Biochemist: The site we want to cover is awkward. Greasy and aromatic side chains sit beside both acids and bases, and strands alternate with loops. A binder has to bury the greasy parts without stranding a charge. The target is a bacterial VOC domain-containing protein, and the binder is a 70-residue minibinder.
Target sequence: MAVTRIVSDLSSSSLEAAQRFYTEVLGLEVVMDHGWIVTLASPTDPSSQISVMTHDAHAPVVPDVSVEVDDLDAAYEAAVQRGDTIVYPVTEEPWGVRRFFAADPDGHVINILSHRREQ
Starting binder: SNREDFTLEEHLAFMRENLERFKRGEMSLEEMEEVIDYYVTFGMYPTEPPLEIVAVLLEIKRAYRERKAQ

Co-folded model of the target and the binder:
């Protein structure tokens, strides 16, 4: 099991204002905007991303960090074996991501996800 | 749900074809603006878009900015 991407998630009261900050101060580019979430990426490093959202349209809370892994079931089994709190159960989302949320020991909400690869 | 009729590879192929058409001068700036807006606001990946999609979209946006600056 390997981590393939880490993305900071930030809640926001105004996606427009947040978007202007990240584009004007850091030169990030909007790559997705679905009204409730905006994802920005570095034009020179696509994996350098931040997501800003007013809420999560499908989950009960905005996560603090999103972590993409290549083996979601292994990560989930490890979290359960440790007795970690599962904040959002393993769910296959309509857009092809499988994910669950777990709380770390300090209560940070971690969105752990994998993509369905259809080649 | 995955209501898209296209695989990831097919989606990437469509995006790359638009980029090549633009580079060949077969698309106006306004047409490319509409393509970019479509992928940003209507794309099938509301969270954590595949990195391959993000990479091609960034190439498209760069080509657009370079043409516009001329």
Everything we discuss is computed, not measured: the complexes are models, and the binding outcomes are predictions drawn from them. The first mutant is V40I + G43Q + M44K + Y45S, at the end of the binder's helix 2 and in the loop after it. How does it fare?

Structural biologist: It is a better predicted binder, so all four mutations carry forward. Val40 packs on the target's Val31, Met32 and Asp33 and shares a backbone hydrogen bond with Asp33; Ile40 keeps all that and reaches Val30. Gln43 packs on the target's His34, which Gly43 hardly met. Ser45 makes a backbone hydrogen bond to His34, where Tyr45 made only light contact, and residue 44 stays marginal. Extra greasy surface at 40 may help, but the four changes can't be separated.

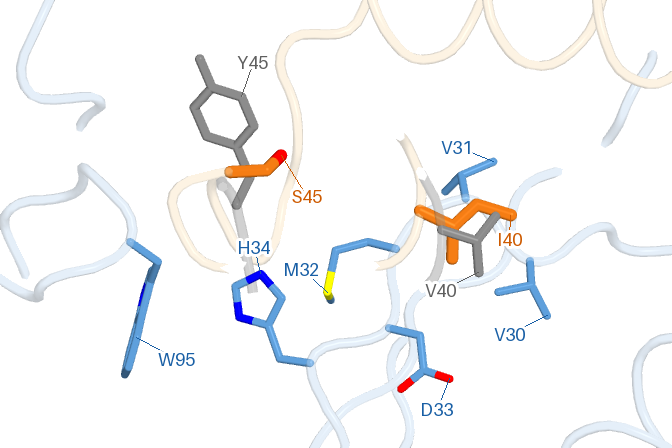
V40I and Y45S beside the target's Val30, Val31, Met32, Asp33, His34 and Trp95, with old side chains in gray, new ones in orange and target residues in blue. Only one of the repeated predictions is pictured each time, with dashes for its possible hydrogen bonds; some don't hold up in repeat predictions, and the text doesn't count them.

Biochemist: Next is E48V + P49L + R65K: two neighbors in the loop before helix 3, and one residue on helix 3 itself.

Structural biologist: Predicted affinity increases again, and this mutant becomes the current lead. Glu48 sits near the target's Asp9, a like charge; Val48 removes that clash, packs on Leu113 and keeps a backbone hydrogen bond to His115. Leu49 keeps the backbone bond to Arg5 and packs on Val31 as well as Met32. Lys65 holds the same salt bridge with Glu29 as Arg65 did. Relief from repulsion is a plausible reason, though not an isolated one.

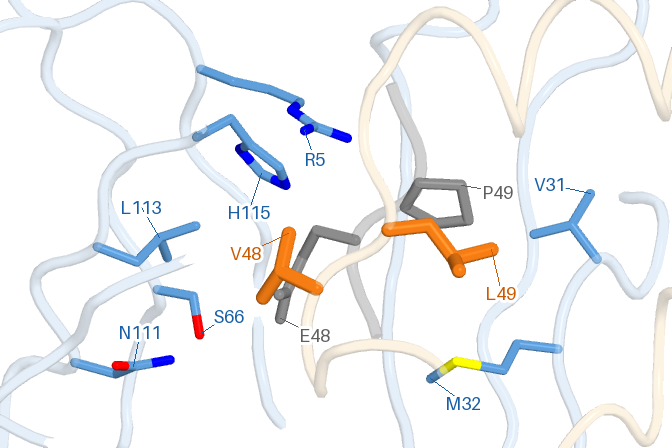
E48V and P49L with the target's Arg5, Val31, Met32, Ser66, Asn111, Leu113 and His115.

Biochemist: Staying in that loop, what about K44P + T47D + V48I + L49I?

Structural biologist: The modelled interaction gets much weaker, so the current lead stands. Thr47 packs on the target's Trp36 and hydrogen-bonds to Glu93. Asp47 gives that up for a salt bridge with Arg99 and hydrogen bonds to Trp95 and Asn111. Ile48 touches more of the target than Val48, and Ile49 keeps Leu49's contacts. On paper this looks richer, so the contacts don't explain the large loss.

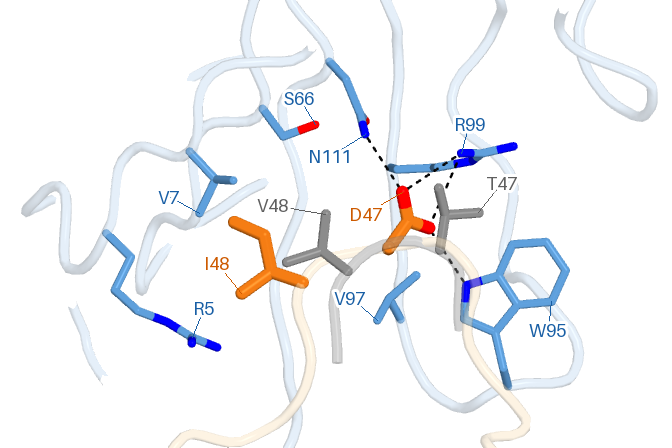
V48I and T47D near the target's Arg5, Val7, Ser66, Trp95, Val97, Arg99 and Asn111.

Biochemist: Now I40Y + Q43L + K61R, the last of these on helix 3.

Structural biologist: It is a poorer predicted binder, and nothing is kept. Tyr40 retains the backbone bond with the target's Asp33 but no longer packs on Met32 or Asp33. Leu43 swaps His34 for Trp95. Arg61 keeps the salt bridge with Glu29 but loses Lys61's hydrogen bond to the backbone of Val30. Any of these losses could contribute.

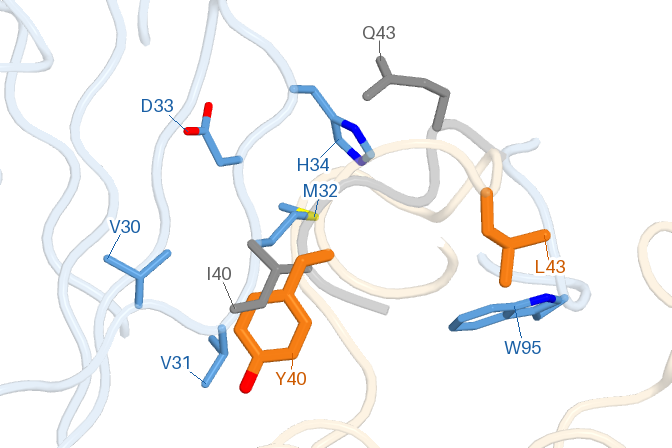
I40Y and Q43L alongside the target's Val30, Val31, Met32, Asp33, His34 and Trp95.

Biochemist: Then a single mutation, I40V, which restores the original residue at that position.

Structural biologist: Predicted affinity is essentially unchanged, so the current lead keeps Ile40. Val40 loses only the packing on the target's Val30; the contacts with Val31, Met32 and Asp33 remain, as does the backbone bond. That suggests the Val30 contact is worth little, and that either branched aliphatic side chain suits this spot.

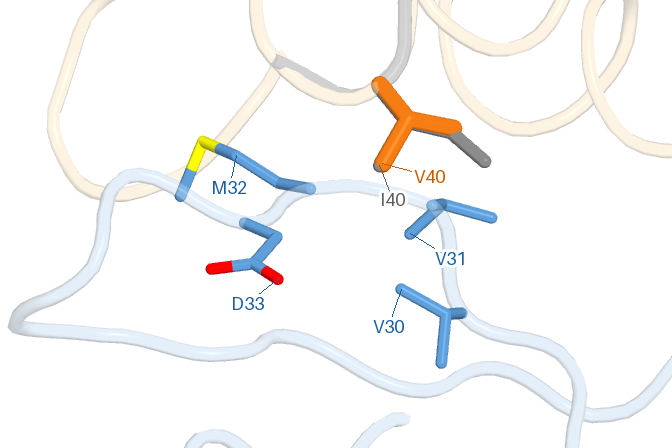
I40V facing the target's Val30, Val31, Met32 and Asp33.

Biochemist: How about two arginines in the loop, with a tyrosine nearby: S45Y + T47R + L49R?

Structural biologist: This is predicted to be severely damaging, and it is dropped. Ser45 had a hydrogen bond to the target's His34 and packed on Trp95; Tyr45 barely meets either. Arg47 forms salt bridges with Asp9 and Asp56, but it lies close to Arg99 and loses Thr47's contacts with Trp36 and Glu93. Arg49 keeps the backbone bond to Arg5 and packs on Met32, no longer on Val31. The new salt bridges evidently don't make up for the rest.

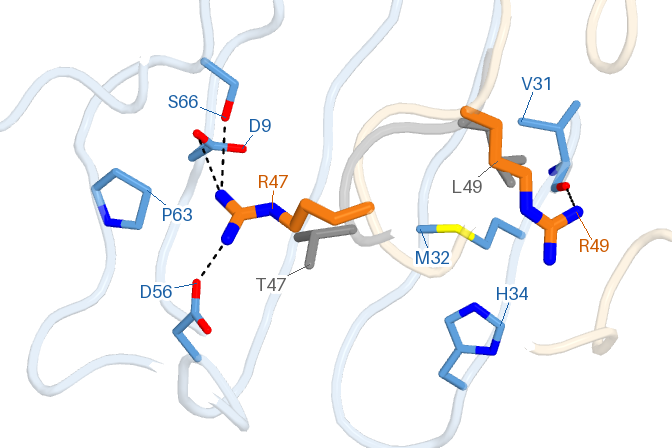
T47R and L49R amid the target's Asp9, Val31, Met32, His34, Asp56, Pro63 and Ser66.

Biochemist: The next mutant is E9F + L49G + A55H, spread over helix 1, the loop and helix 3.

Structural biologist: A predicted loss, so the current lead is unchanged. Gly49 still makes its backbone bond to the target's Arg5, but the packing on Val31 and Met32 is gone. Phe9 gains a backbone bond to Glu118, and His55 packs on the target's Pro46 just as Ala55 did. The missing greasy side chain at 49 is the likeliest culprit, though it isn't tested alone.

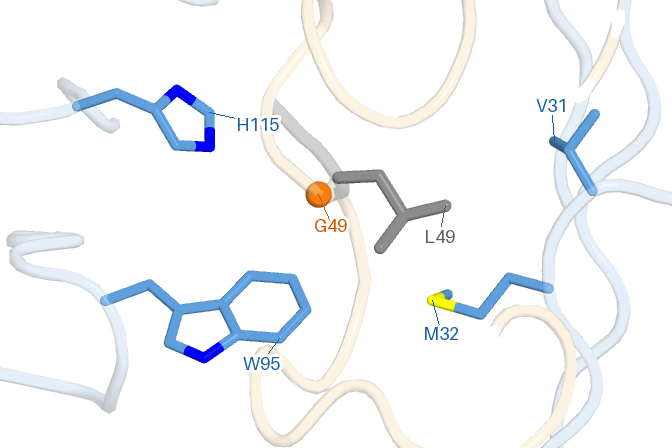
L49G and the target's Val31, Met32, Trp95 and His115.

Biochemist: F6R + Q43A + V48L + L57F comes next, with residue 57 on helix 3.

Structural biologist: Predicted affinity drops sharply, and none of the four is retained. Arg6 loses a light touch on the target's Trp95. Ala43 no longer packs on His34, though it gains a backbone bond there. Leu48 contacts more of the target than Val48, and Phe57 still packs on Val31. Elsewhere, Thr47 loses Trp36. The contacts don't single out a cause.

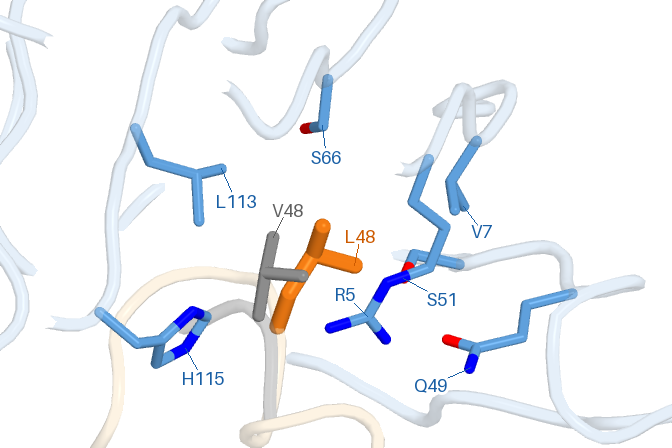
V48L with the target's Arg5, Val7, Gln49, Ser51, Ser66, Leu113 and His115.

Biochemist: The arginine pair returns in T41G + T47R + L49R + K65R, without the tyrosine at 45.

Structural biologist: This one is predicted to be tolerated, neither gaining nor losing much, so the current lead stays. Arg47 now keeps packing on the target's Trp36 and a backbone bond to Glu93, and adds a salt bridge with Asp56. Arg49 again hydrogen-bonds to the backbone of Val31, and Arg65 keeps the salt bridge with Glu29. The arginine pair is therefore not always ruinous, although T41G or K65R could be offsetting a cost.

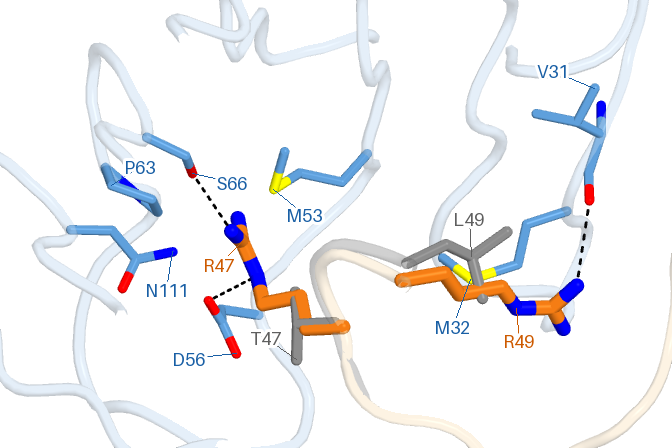
T47R and L49R near the target's Val31, Met32, Met53, Asp56, Pro63, Ser66 and Asn111.

Biochemist: What of E9D + F42Y + L49M + L51D? Residue 51 opens helix 3.

Structural biologist: It is a far poorer predicted binder and goes no further. Phe42 had a backbone bond to the target's His34 and packed on Trp95; Tyr42 has no steady contact. Asp51 gains a salt bridge with Arg5 but loses Leu51's packing on the target's Pro46. Met49 keeps Leu49's contacts, and residue 9 touches nothing either way. Losing greasy contact at 42 and 51 may outweigh the added salt bridge.

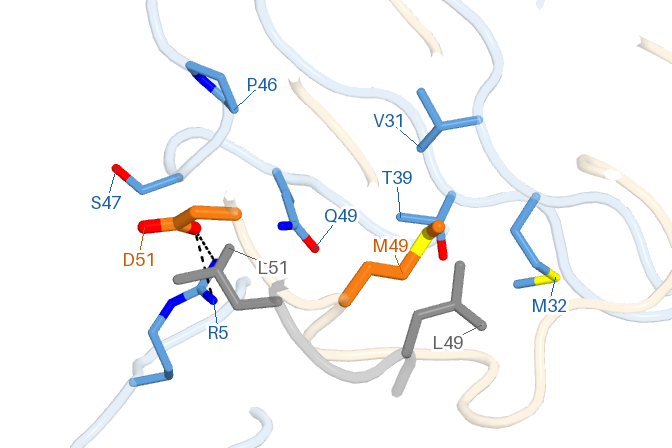
L49M and L51D around the target's Arg5, Val31, Met32, Thr39, Pro46, Ser47 and Gln49.

Biochemist: And I40Q + S45Y + P46D + L49F?

Structural biologist: The modelled interaction weakens greatly, leaving the current lead in place. Gln40 keeps only the backbone bond with the target's Asp33. Pro46 of the binder packed on Glu93, Trp95 and Val97; Asp46 trades that for a salt bridge with Arg99, while sitting near Asp56, a like charge. Tyr45 leaves His34 and Trp95 for His115, and Phe49 loses Val31. Polar groups replacing greasy ones probably hurt here, but the shares are unknown.

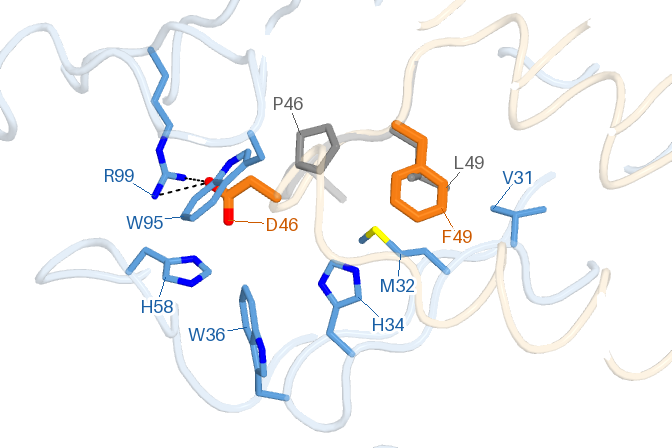
P46D and L49F among the target's Val31, Met32, His34, Trp36, His58, Trp95 and Arg99.

Biochemist: Another loop mutant: Q43G + P46L + T47R.

Structural biologist: Predicted affinity decreases, and the three mutations are set aside. Gly43 loses the packing on the target's His34, keeping only a backbone bond to it. Leu46 holds all of Pro46's contacts and adds Pro94. Arg47 forms salt bridges with Asp56 and Glu93, yet crowds Arg99. That like charge may be part of the cost.

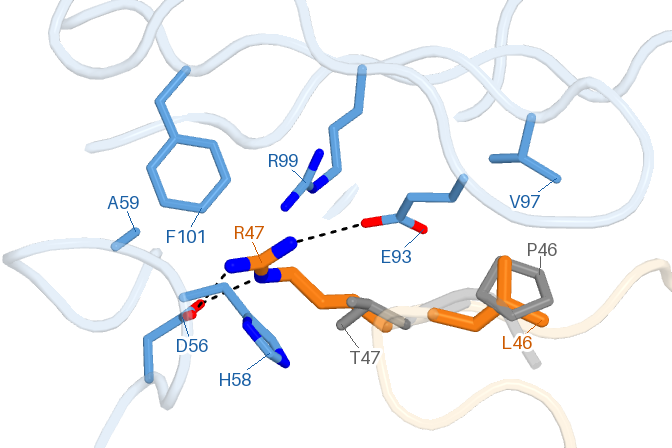
T47R and P46L with the target's Asp56, His58, Ala59, Glu93, Val97, Arg99 and Phe101.

Biochemist: T47S on its own should be informative, since it removes just one methyl group.

Structural biologist: It is predicted to be damaging, so Thr47 stays. Thr47 packs on the target's Trp36 and hydrogen-bonds to Glu93; Ser47 has neither and touches its surroundings only lightly. The hydroxyl is still there, so the lost methyl probably matters for anchoring the residue.

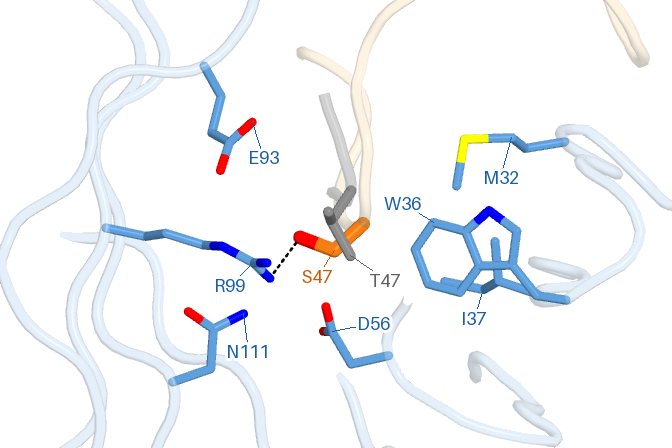
T47S beside the target's Met32, Trp36, Ile37, Asp56, Glu93, Arg99 and Asn111.

Biochemist: Consider I40F + L49I + R62A, with residue 62 on helix 3.

Structural biologist: A large predicted loss; the current lead survives. Phe40 gives up the backbone bond with the target's Asp33 and the packing on Met32 and Asp33. Ile49 loses Val31, and Ala62 loses a faint contact with Pro43. The setback at 40 is the most visible, but it doesn't come alone.

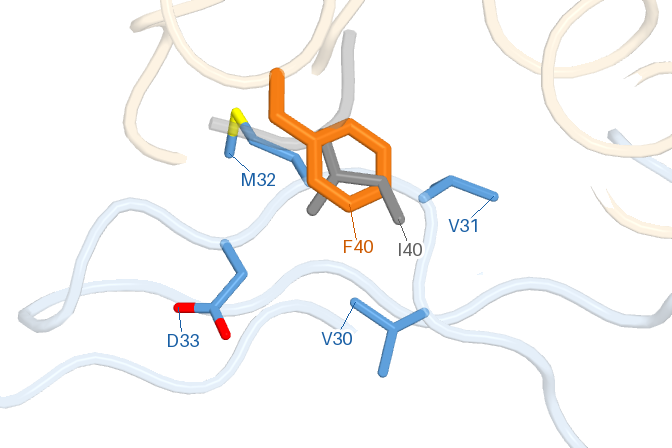
I40F against the target's Val30, Val31, Met32 and Asp33.

Biochemist: L57K is another single mutation, on helix 3.

Structural biologist: By itself it makes a much poorer predicted binder, and Leu57 is kept. Lys57 still packs on the target's Val31 and even hydrogen-bonds to its backbone. The likely price is a charge placed where a greasy side chain had been.

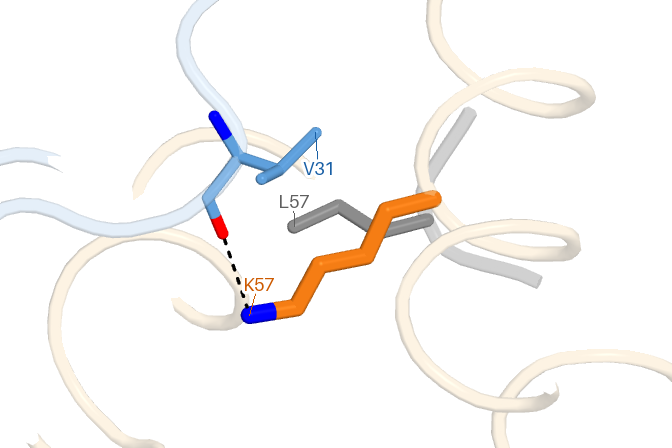
L57K and the target's Val31.

Biochemist: Can I40F now be judged alone?

Structural biologist: Yes, and it is a poorer predicted binder, so Ile40 remains. Phe40 packs on the same four target residues, Val30 to Asp33, but the backbone bond with Asp33 is lost. A bulky aromatic ring seems to suit this position less well than a branched aliphatic chain.

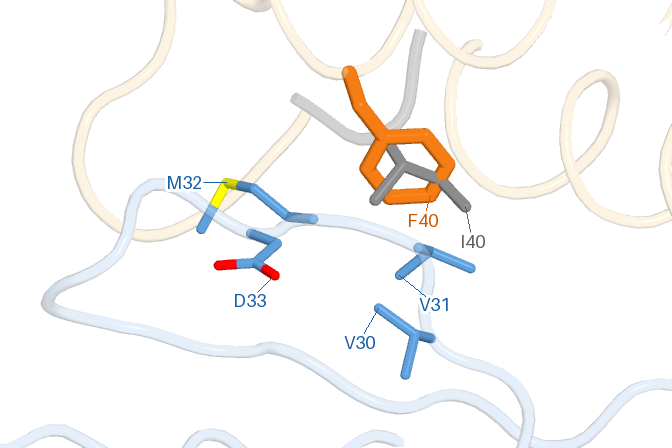
I40F, tested singly, with the target's Val30, Val31, Met32 and Asp33.

Biochemist: N18S is on helix 1. Does it reach the target at all?

Structural biologist: It is predicted to be advantageous, and the mutant becomes the current lead, though neither Asn18 nor Ser18 has a steady contact with the target. The only listed change is that Ile40 no longer packs on Val30, which hardly accounts for a gain. The contacts leave this one unexplained.

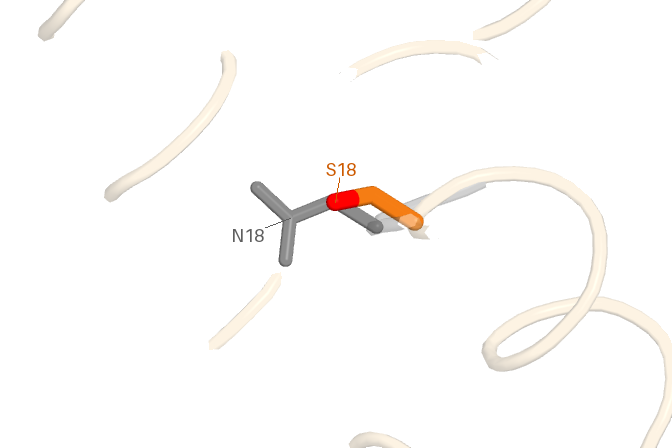
N18S on the binder, with no target residue close enough to be drawn.

Biochemist: Finally, L49F alone.

Structural biologist: Predicted affinity falls steeply, and Leu49 stays. Phe49 keeps the backbone bond to the target's Arg5 and the packing on Met32 but loses Val31. Nearby, Phe42 and Ser45 lose their hydrogen bonds to His34. The larger aromatic ring may be disturbing the whole loop.

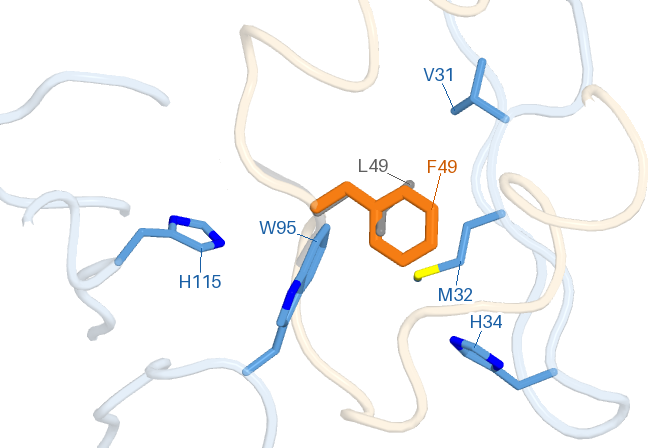
L49F near the target's Val31, Met32, His34, Trp95 and His115.

Biochemist: Which design comes out best overall?

Structural biologist: The lead carrying N18S, together with V40I, G43Q, M44K, Y45S, E48V, P49L and R65K. It is a far better predicted binder than the start.
Final binder: SNREDFTLEEHLAFMRESLERFKRGEMSLEEMEEVIDYYITFQKSPTVLPLEIVAVLLEIKRAYKERKAQ

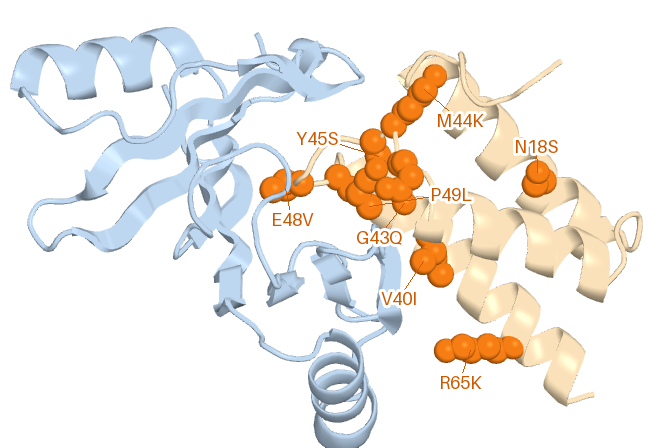
The whole final complex, target in pale blue and binder in pale orange, with the side chains that differ from the start as orange spheres.

Biochemist: So what does this target want from a binder?

Structural biologist: The predictions favor a greasy loop and helix 3 with a few well-placed polar contacts. Position 40 wants valine or isoleucine against the target's Val31 and Met32; phenylalanine costs affinity in the models. Position 49 favors leucine. Phenylalanine there is clearly unfavorable, while arginine is tolerated in one combination and fails in another. Position 57 should stay greasy, not charged. Position 47 favors threonine, which meets Trp36 and Glu93; serine is too little, and arginine depends on its company.

Other lessons are less certain because those mutations came in groups. Valine at 48 looks preferable to a glutamate facing Asp9. Glutamine at 43, serine at 45, proline at 46 and leucine at 51 all belong to the best design, and no mutant that replaces them improves on it. On helix 3, Lys61 and Lys65 both pair with the target's Glu29, and arginine at 65 appears in a tolerated mutant. Above all, the predictions warn against trading greasy contact for a new salt bridge: several mutants gain one, and none is a better predicted binder for it.